Biochemist: The target is a putative addiction module antidote protein from Pseudomonadota: MPINIRKWDAAEHLESGEDVAAYLDAALEDGDPRLVAAAIGDIARAKGMSQLARDTGLSRESLYRALSAEGNPEFGTVLKVLHALGLKLEARPTELPERQCA

The starting design is a 75-residue minibinder: NRIIEELEEIADELEDVVEEEGSPQLESRFNSFKNALSAAKNSGGDRRLRRRRTRRALMKLFVDLRLLLIIRAAQ

The two are predicted to dock like this:
Amino acid sequence: MPINIRKWDAAEHLESGEDVAAYLDAALEDGDPRLVAAAIGDIARAKGMSQLARDTGLSRESLYRALSAEGNPEFGTVLKVLHALGLKLEARPTELPERQCA
Amino acid sequence: NRIIEELEEIADELEDVVEEEGSPQLESRFNSFKNALSAAKNSGGDRRLRRRRTRRALMKLFVDLRLLLIIRAAQ
């Protein structure tokens, strides 16, 4: 069958830990919270949602909902999920935002 | 690169969707995705020094596509 955009799934292409880290980094560079939540969900599906649920103590249903474009997971949940996925957040400075009283 | 070829097929399918259902936001994101894909195809030079840059570029493409699909679904 030809590839259908409804069936395209980033999770199928995240094979290594380096792939996963780069994918999350790219999502964070964009910064759209819908994208970031969804990207973590893609990583979770790539690594196994049932195992993640076990490791975090959250139901699969809760994880699917929280780690979707429509989700708004608590930051504590995000940290717990990332840790279970073998990921750490690292803060790096960026250029200061422009705050102009124009 | 088989992943790049797959993304090109998706871009062809997406072009039809954007034409039918396009909004300014969707069109803008699709154009960005196409530009990034074209750039990724054209930077096939020194493989030895580009391994991490190639991964970064590919994941940027994945993220751009992912966001495009999110925006489409929200319409």

How does it sit?

Structural biologist: All structures and binding effects here are predictions, not experimental findings. The binder's third helix supplies most contacts: Met59, Phe62 and Val63 surround target Tyr23, Leu67 and Ile70 meet target Leu35, and Arg55 and Arg66 pair with target Asp19 and Asp42. Its first helix rests against target Ile5 and Trp8.

Biochemist: With that as the current lead, what about changing binder arginine 66 to asparagine and isoleucine 70 to glutamate?

Structural biologist: Predicted binding is much weaker, and no reliable pose emerges. Asparagine cannot keep the salt bridge to target Asp42, and glutamate puts charge where isoleucine meets target Leu35 and Ala69. Either could be responsible.

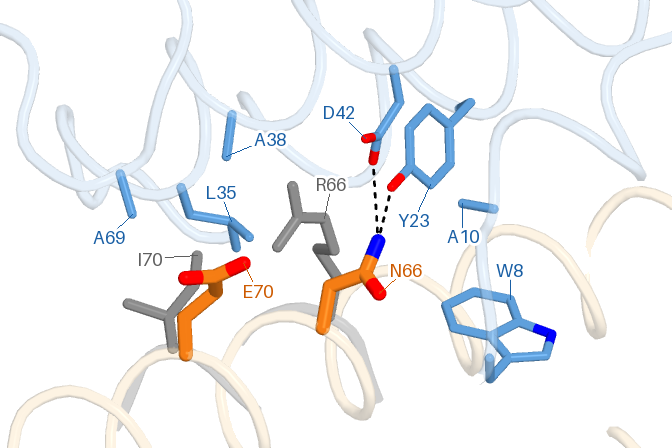
Arginine 66 to asparagine and isoleucine 70 to glutamate, with old side chains gray, new ones orange and target residues, including Leu35 and Asp42, blue. The close-ups each come from a single predicted structure, whose polar contacts are dashed; the text goes by what most predictions agree on, which may be fewer bonds.

Biochemist: Arginine 55 to asparagine, with valine 63 to phenylalanine?

Structural biologist: Expected affinity is about the same. A hydrogen bond replaces the salt bridge to target Asp19, while the ring keeps valine's partners and adds target Asp30. Gains and losses may cancel.

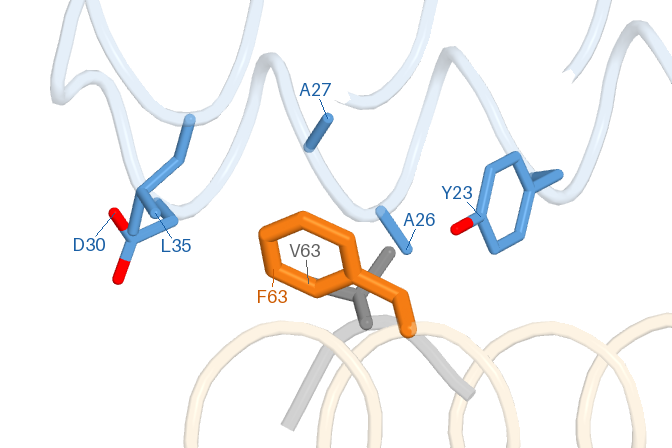
Valine 63 to phenylalanine, beside target Tyr23 and Asp30.

Biochemist: Isoleucine 10 to methionine and arginine 66 to lysine?

Structural biologist: Predicted binding holds level. Methionine trades target Ile5 and Trp8 for His13. Lysine still pairs with target Asp42, suggesting that either positive side chain serves.

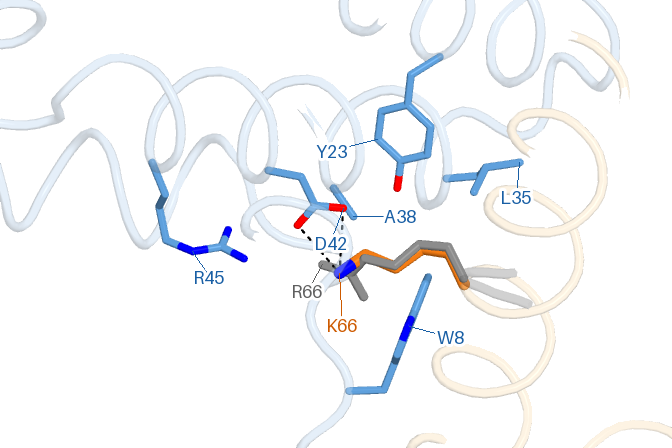
Arginine 66 to lysine, near target Leu35 and Asp42.

Biochemist: Glutamate 9 to proline and isoleucine 10 to valine?

Structural biologist: That is expected to hurt. The shorter valine loses hold of target Ile5 and Trp8. Position 9 has no lasting contact either way, but proline may disturb the first helix.

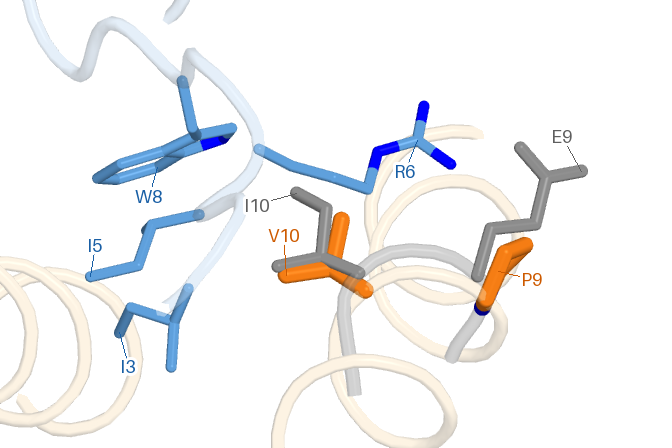
Glutamate 9 to proline and isoleucine 10 to valine, with target Ile5 and Trp8.

Biochemist: Valine 63 to methionine and isoleucine 70 to leucine?

Structural biologist: A predicted loss. Both keep their target partners, so their contacts don't explain it. Elsewhere, binder Arg29 loses its salt bridge to target Asp30.

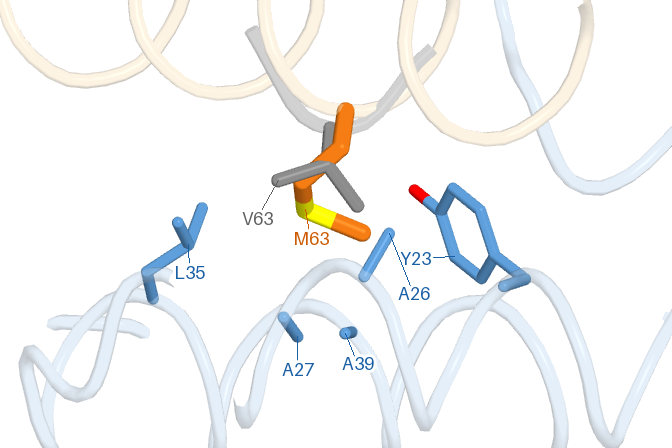
Valine 63 to methionine, beside target Tyr23 and Leu35.

Biochemist: How about methionine 59 to valine and isoleucine 70 to glutamate?

Structural biologist: The predicted loss is large, with no trustworthy pose. Both mutants carrying Glu70 behave this way, which casts suspicion on that charge, though neither isolates it.

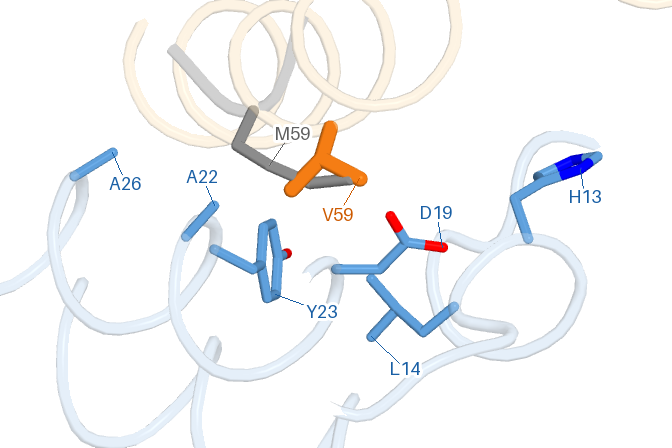
Methionine 59 to valine, near target Leu14 and Tyr23.

Biochemist: Leucine 49 to alanine and methionine 59 to lysine?

Structural biologist: Modelled affinity is essentially unchanged, though the pose shifts. Position 49 makes no stable contact. Lysine retains methionine's partners and adds a salt bridge to target Asp19, its long stem plausibly standing in for methionine.

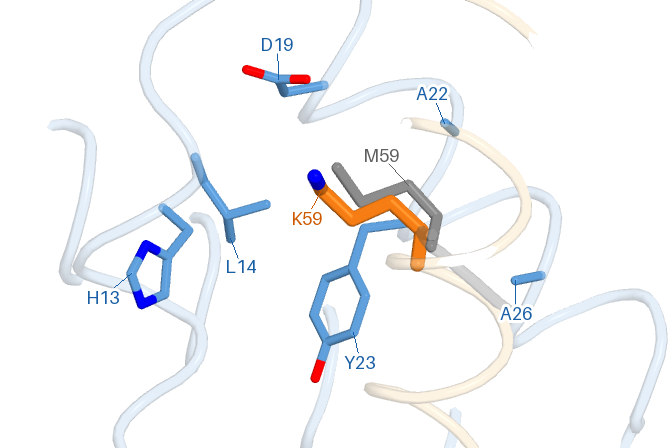
Methionine 59 to lysine, beside target Asp19 and Tyr23.

Biochemist: Arginine 55 to serine and isoleucine 71 to phenylalanine?

Structural biologist: These are expected to reduce affinity. Serine hydrogen-bonds to target Asp19 but gives up Glu18 and Ala22, while phenylalanine leans on target Arg34. The Asn55 mutant tolerates similar losses, so serine may not be the cause.

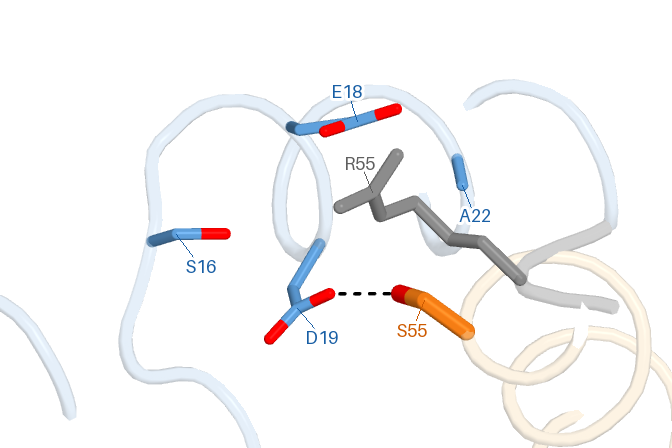
Arginine 55 to serine, near target Glu18 and Asp19.

Biochemist: Glutamate 6 to glycine and valine 63 to leucine?

Structural biologist: Predicted binding is weaker. Leucine keeps valine's partners, but binder Met59, Leu67 and Ile70 lose contact with target Leu14, Asp32 and Arg34, respectively. Glycine, at the interface's edge, may also loosen the first helix.

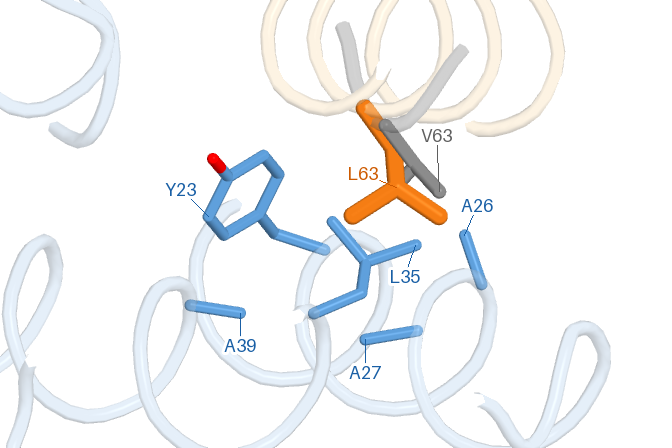
Valine 63 to leucine, beside target Ala26 and Leu35.

Biochemist: Leucine 67 to methionine and leucine 69 to glutamine?

Structural biologist: A large predicted gain makes this mutant the current lead. Leu69 only grazes target Ile5 and Trp8, whereas glutamine nestles against both and hydrogen-bonds to their backbone. Methionine keeps target Asp32 and Leu35. The amide's bonds are a likely explanation, but the changes come together and the pose shifts.

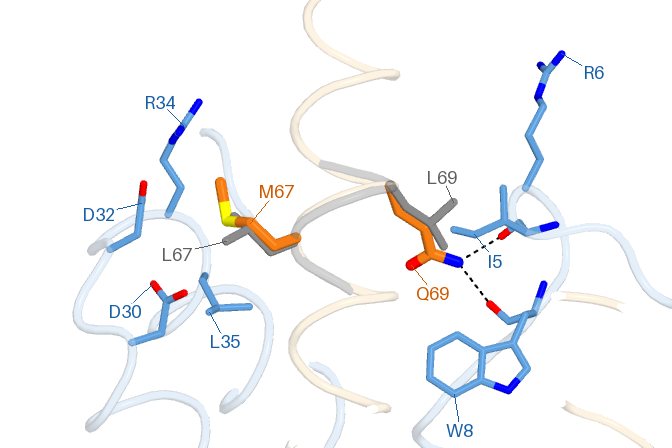
Leucine 67 to methionine and leucine 69 to glutamine, with target Ile5, Trp8 and Leu35.

Biochemist: From there, methionine 67 to arginine and arginine 72 to isoleucine?

Structural biologist: Expected affinity falls sharply. Arg67 pairs with target Asp30 but abandons Asp32 and Leu35, while Ile72 settles against target Ile5. The salt bridge may be a poor exchange for nonpolar contact.

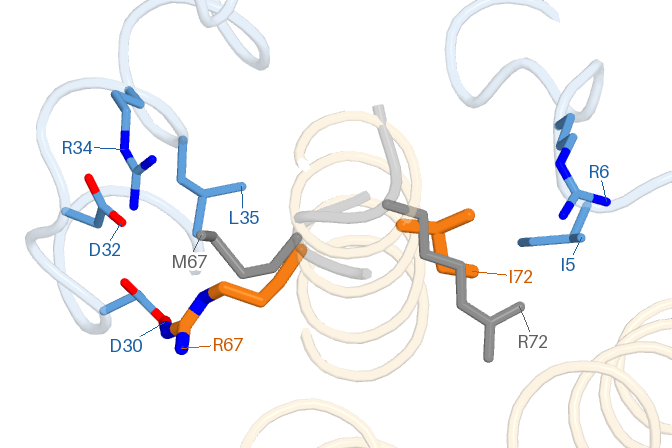
Methionine 67 to arginine and arginine 72 to isoleucine, with target Ile5, Asp30 and Leu35.

Biochemist: Methionine 59 to valine, now with leucine 68 to tryptophan?

Structural biologist: Predicted binding is far weaker. Valine retains target Ala22 and Tyr23 but no longer reaches Leu14 or Asp19, as methionine and lysine do, so length probably matters. Tryptophan still meets target Ile5, though its bulk could contribute.

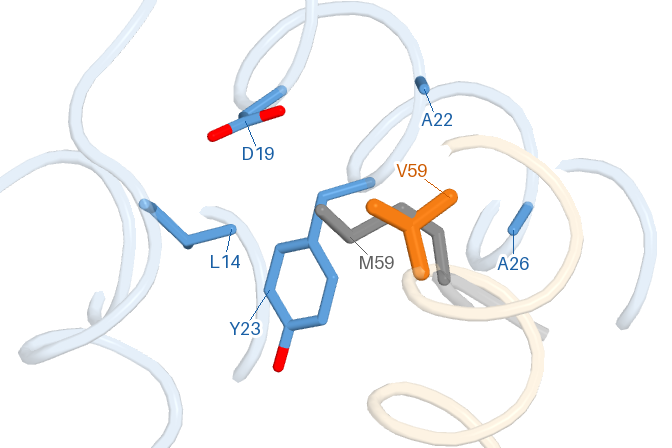
Methionine 59 to valine, beside target Ala22 and Tyr23.

Biochemist: Glutamate 21 to isoleucine and leucine 65 to valine?

Structural biologist: This pair is expected to hurt. Position 21 stays on target Ile5, but Val65 touches only target Trp8, and binder Leu68 also loses Ile5. Thinner coverage of that hydrophobic residue may be the cost.

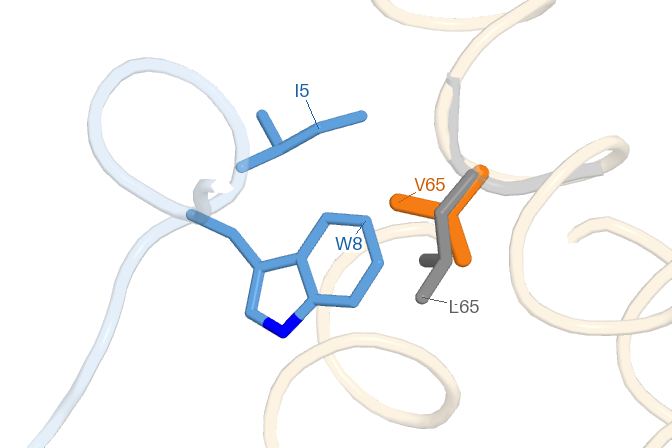
Leucine 65 to valine, near target Ile5 and Trp8.

Biochemist: Leucine 14 to methionine and phenylalanine 62 to methionine?

Structural biologist: That brings a large predicted loss. Binder residue 14 moves from target Trp8 to Ile5. Met62 keeps target Trp8, His13 and Tyr23 and adds Ala10 and Leu14, yet a flexible chain may fit those aromatic neighbours less well than a ring.

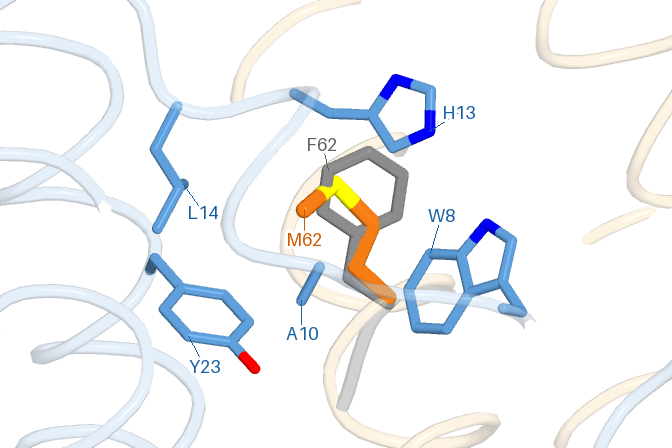
Phenylalanine 62 to methionine, among target Trp8, His13 and Tyr23.

Biochemist: Leucine 7 to methionine and glutamate 27 to serine?

Structural biologist: Together they are expected to enhance affinity, and both join the current lead. Neither position steadily touches the target before or after, so the contacts offer no explanation.

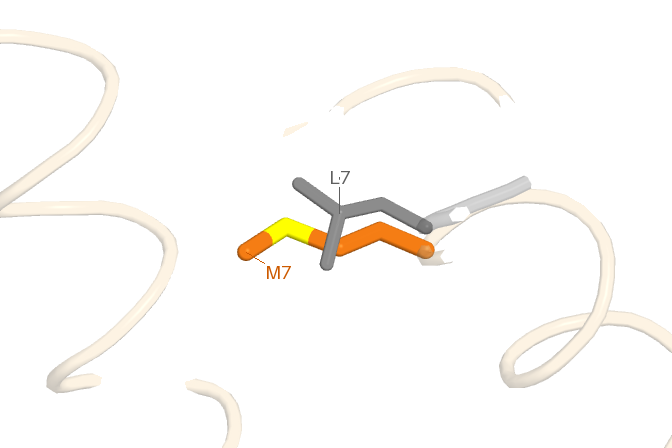
Leucine 7 to methionine, with no target residue close enough to draw.

Biochemist: Glutamate 13 to serine and arginine 72 to isoleucine?

Structural biologist: Modelled binding is much weaker. Serine loses glutamate's contact with target Ile3, and isoleucine only brushes target Ile5 and Arg6. Both mutants carrying Ile72 fare poorly, so it may share the blame.

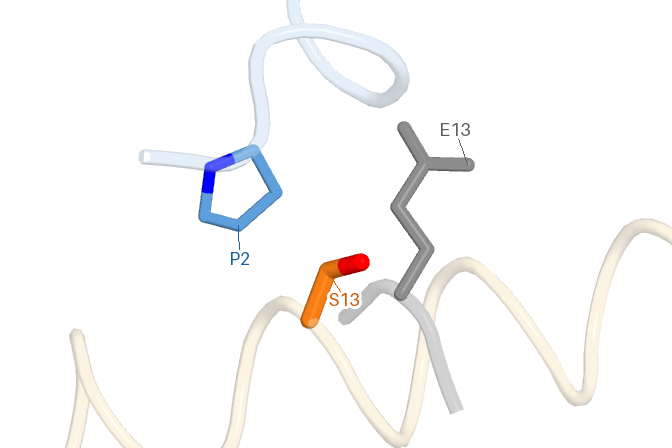
Glutamate 13 to serine, near target Pro2, with the old binder laid onto the new pose.

Biochemist: Leucine 14 to isoleucine and phenylalanine 62 to methionine?

Structural biologist: Predicted affinity drops. Isoleucine merely skims target Trp8, while Met62 keeps the ring's partners and adds target Ala10. This again hints that the ring matters, although binder position 14 changes both times.

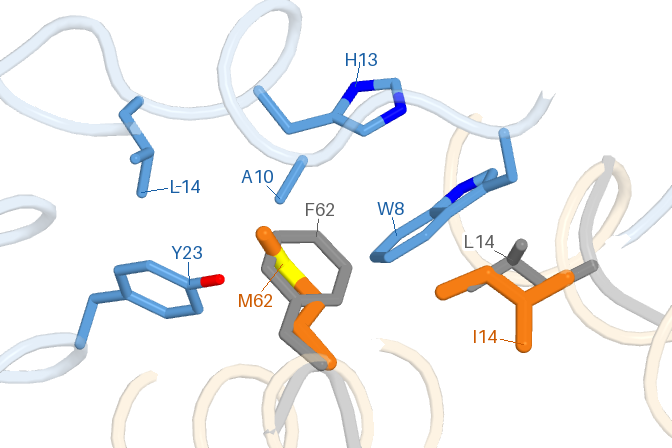
Leucine 14 to isoleucine and phenylalanine 62 to methionine, with target Trp8 and Tyr23.

Biochemist: Which design comes out best?

Structural biologist: The one carrying Met7, Ser27, Met67 and Gln69, predicted to bind far more strongly than the start: NRIIEEMEEIADELEDVVEEEGSPQLSSRFNSFKNALSAAKNSGGDRRLRRRRTRRALMKLFVDLRMLQIIRAAQ

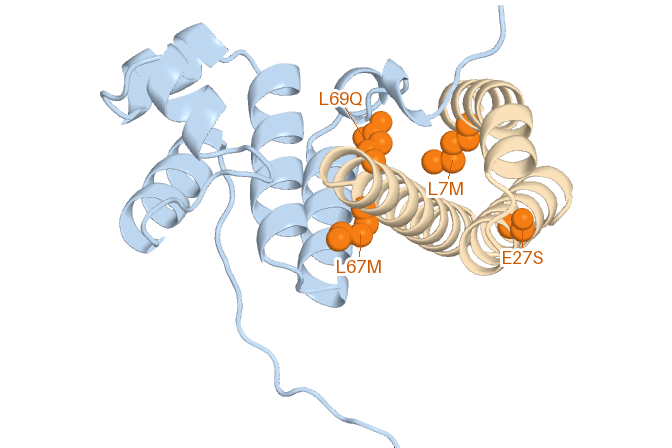
The final complex, target pale blue and binder pale orange, with side chains that differ from the start as orange spheres.

Biochemist: So what does this target want?

Structural biologist: The predictions favor a largely nonpolar third-helix face over target Ile5, Trp8, Tyr23 and Leu35. On the binder, that means a long side chain at 59, an aromatic ring at 62, valine or perhaps phenylalanine at 63, leucines at 65 and 68, methionine at 67 and isoleucine at 70. They also favor glutamine at 69 for the target's backbone and a positive charge at 66 for target Asp42, with first-helix residues 10, 13 and 14 covering the target's N-terminal stretch.

They disfavor charge at 67 or 70, shortening 59 or 65, isoleucine at 72, and proline or glycine in the first helix. Since every mutant pairs two changes, each preference remains an inference.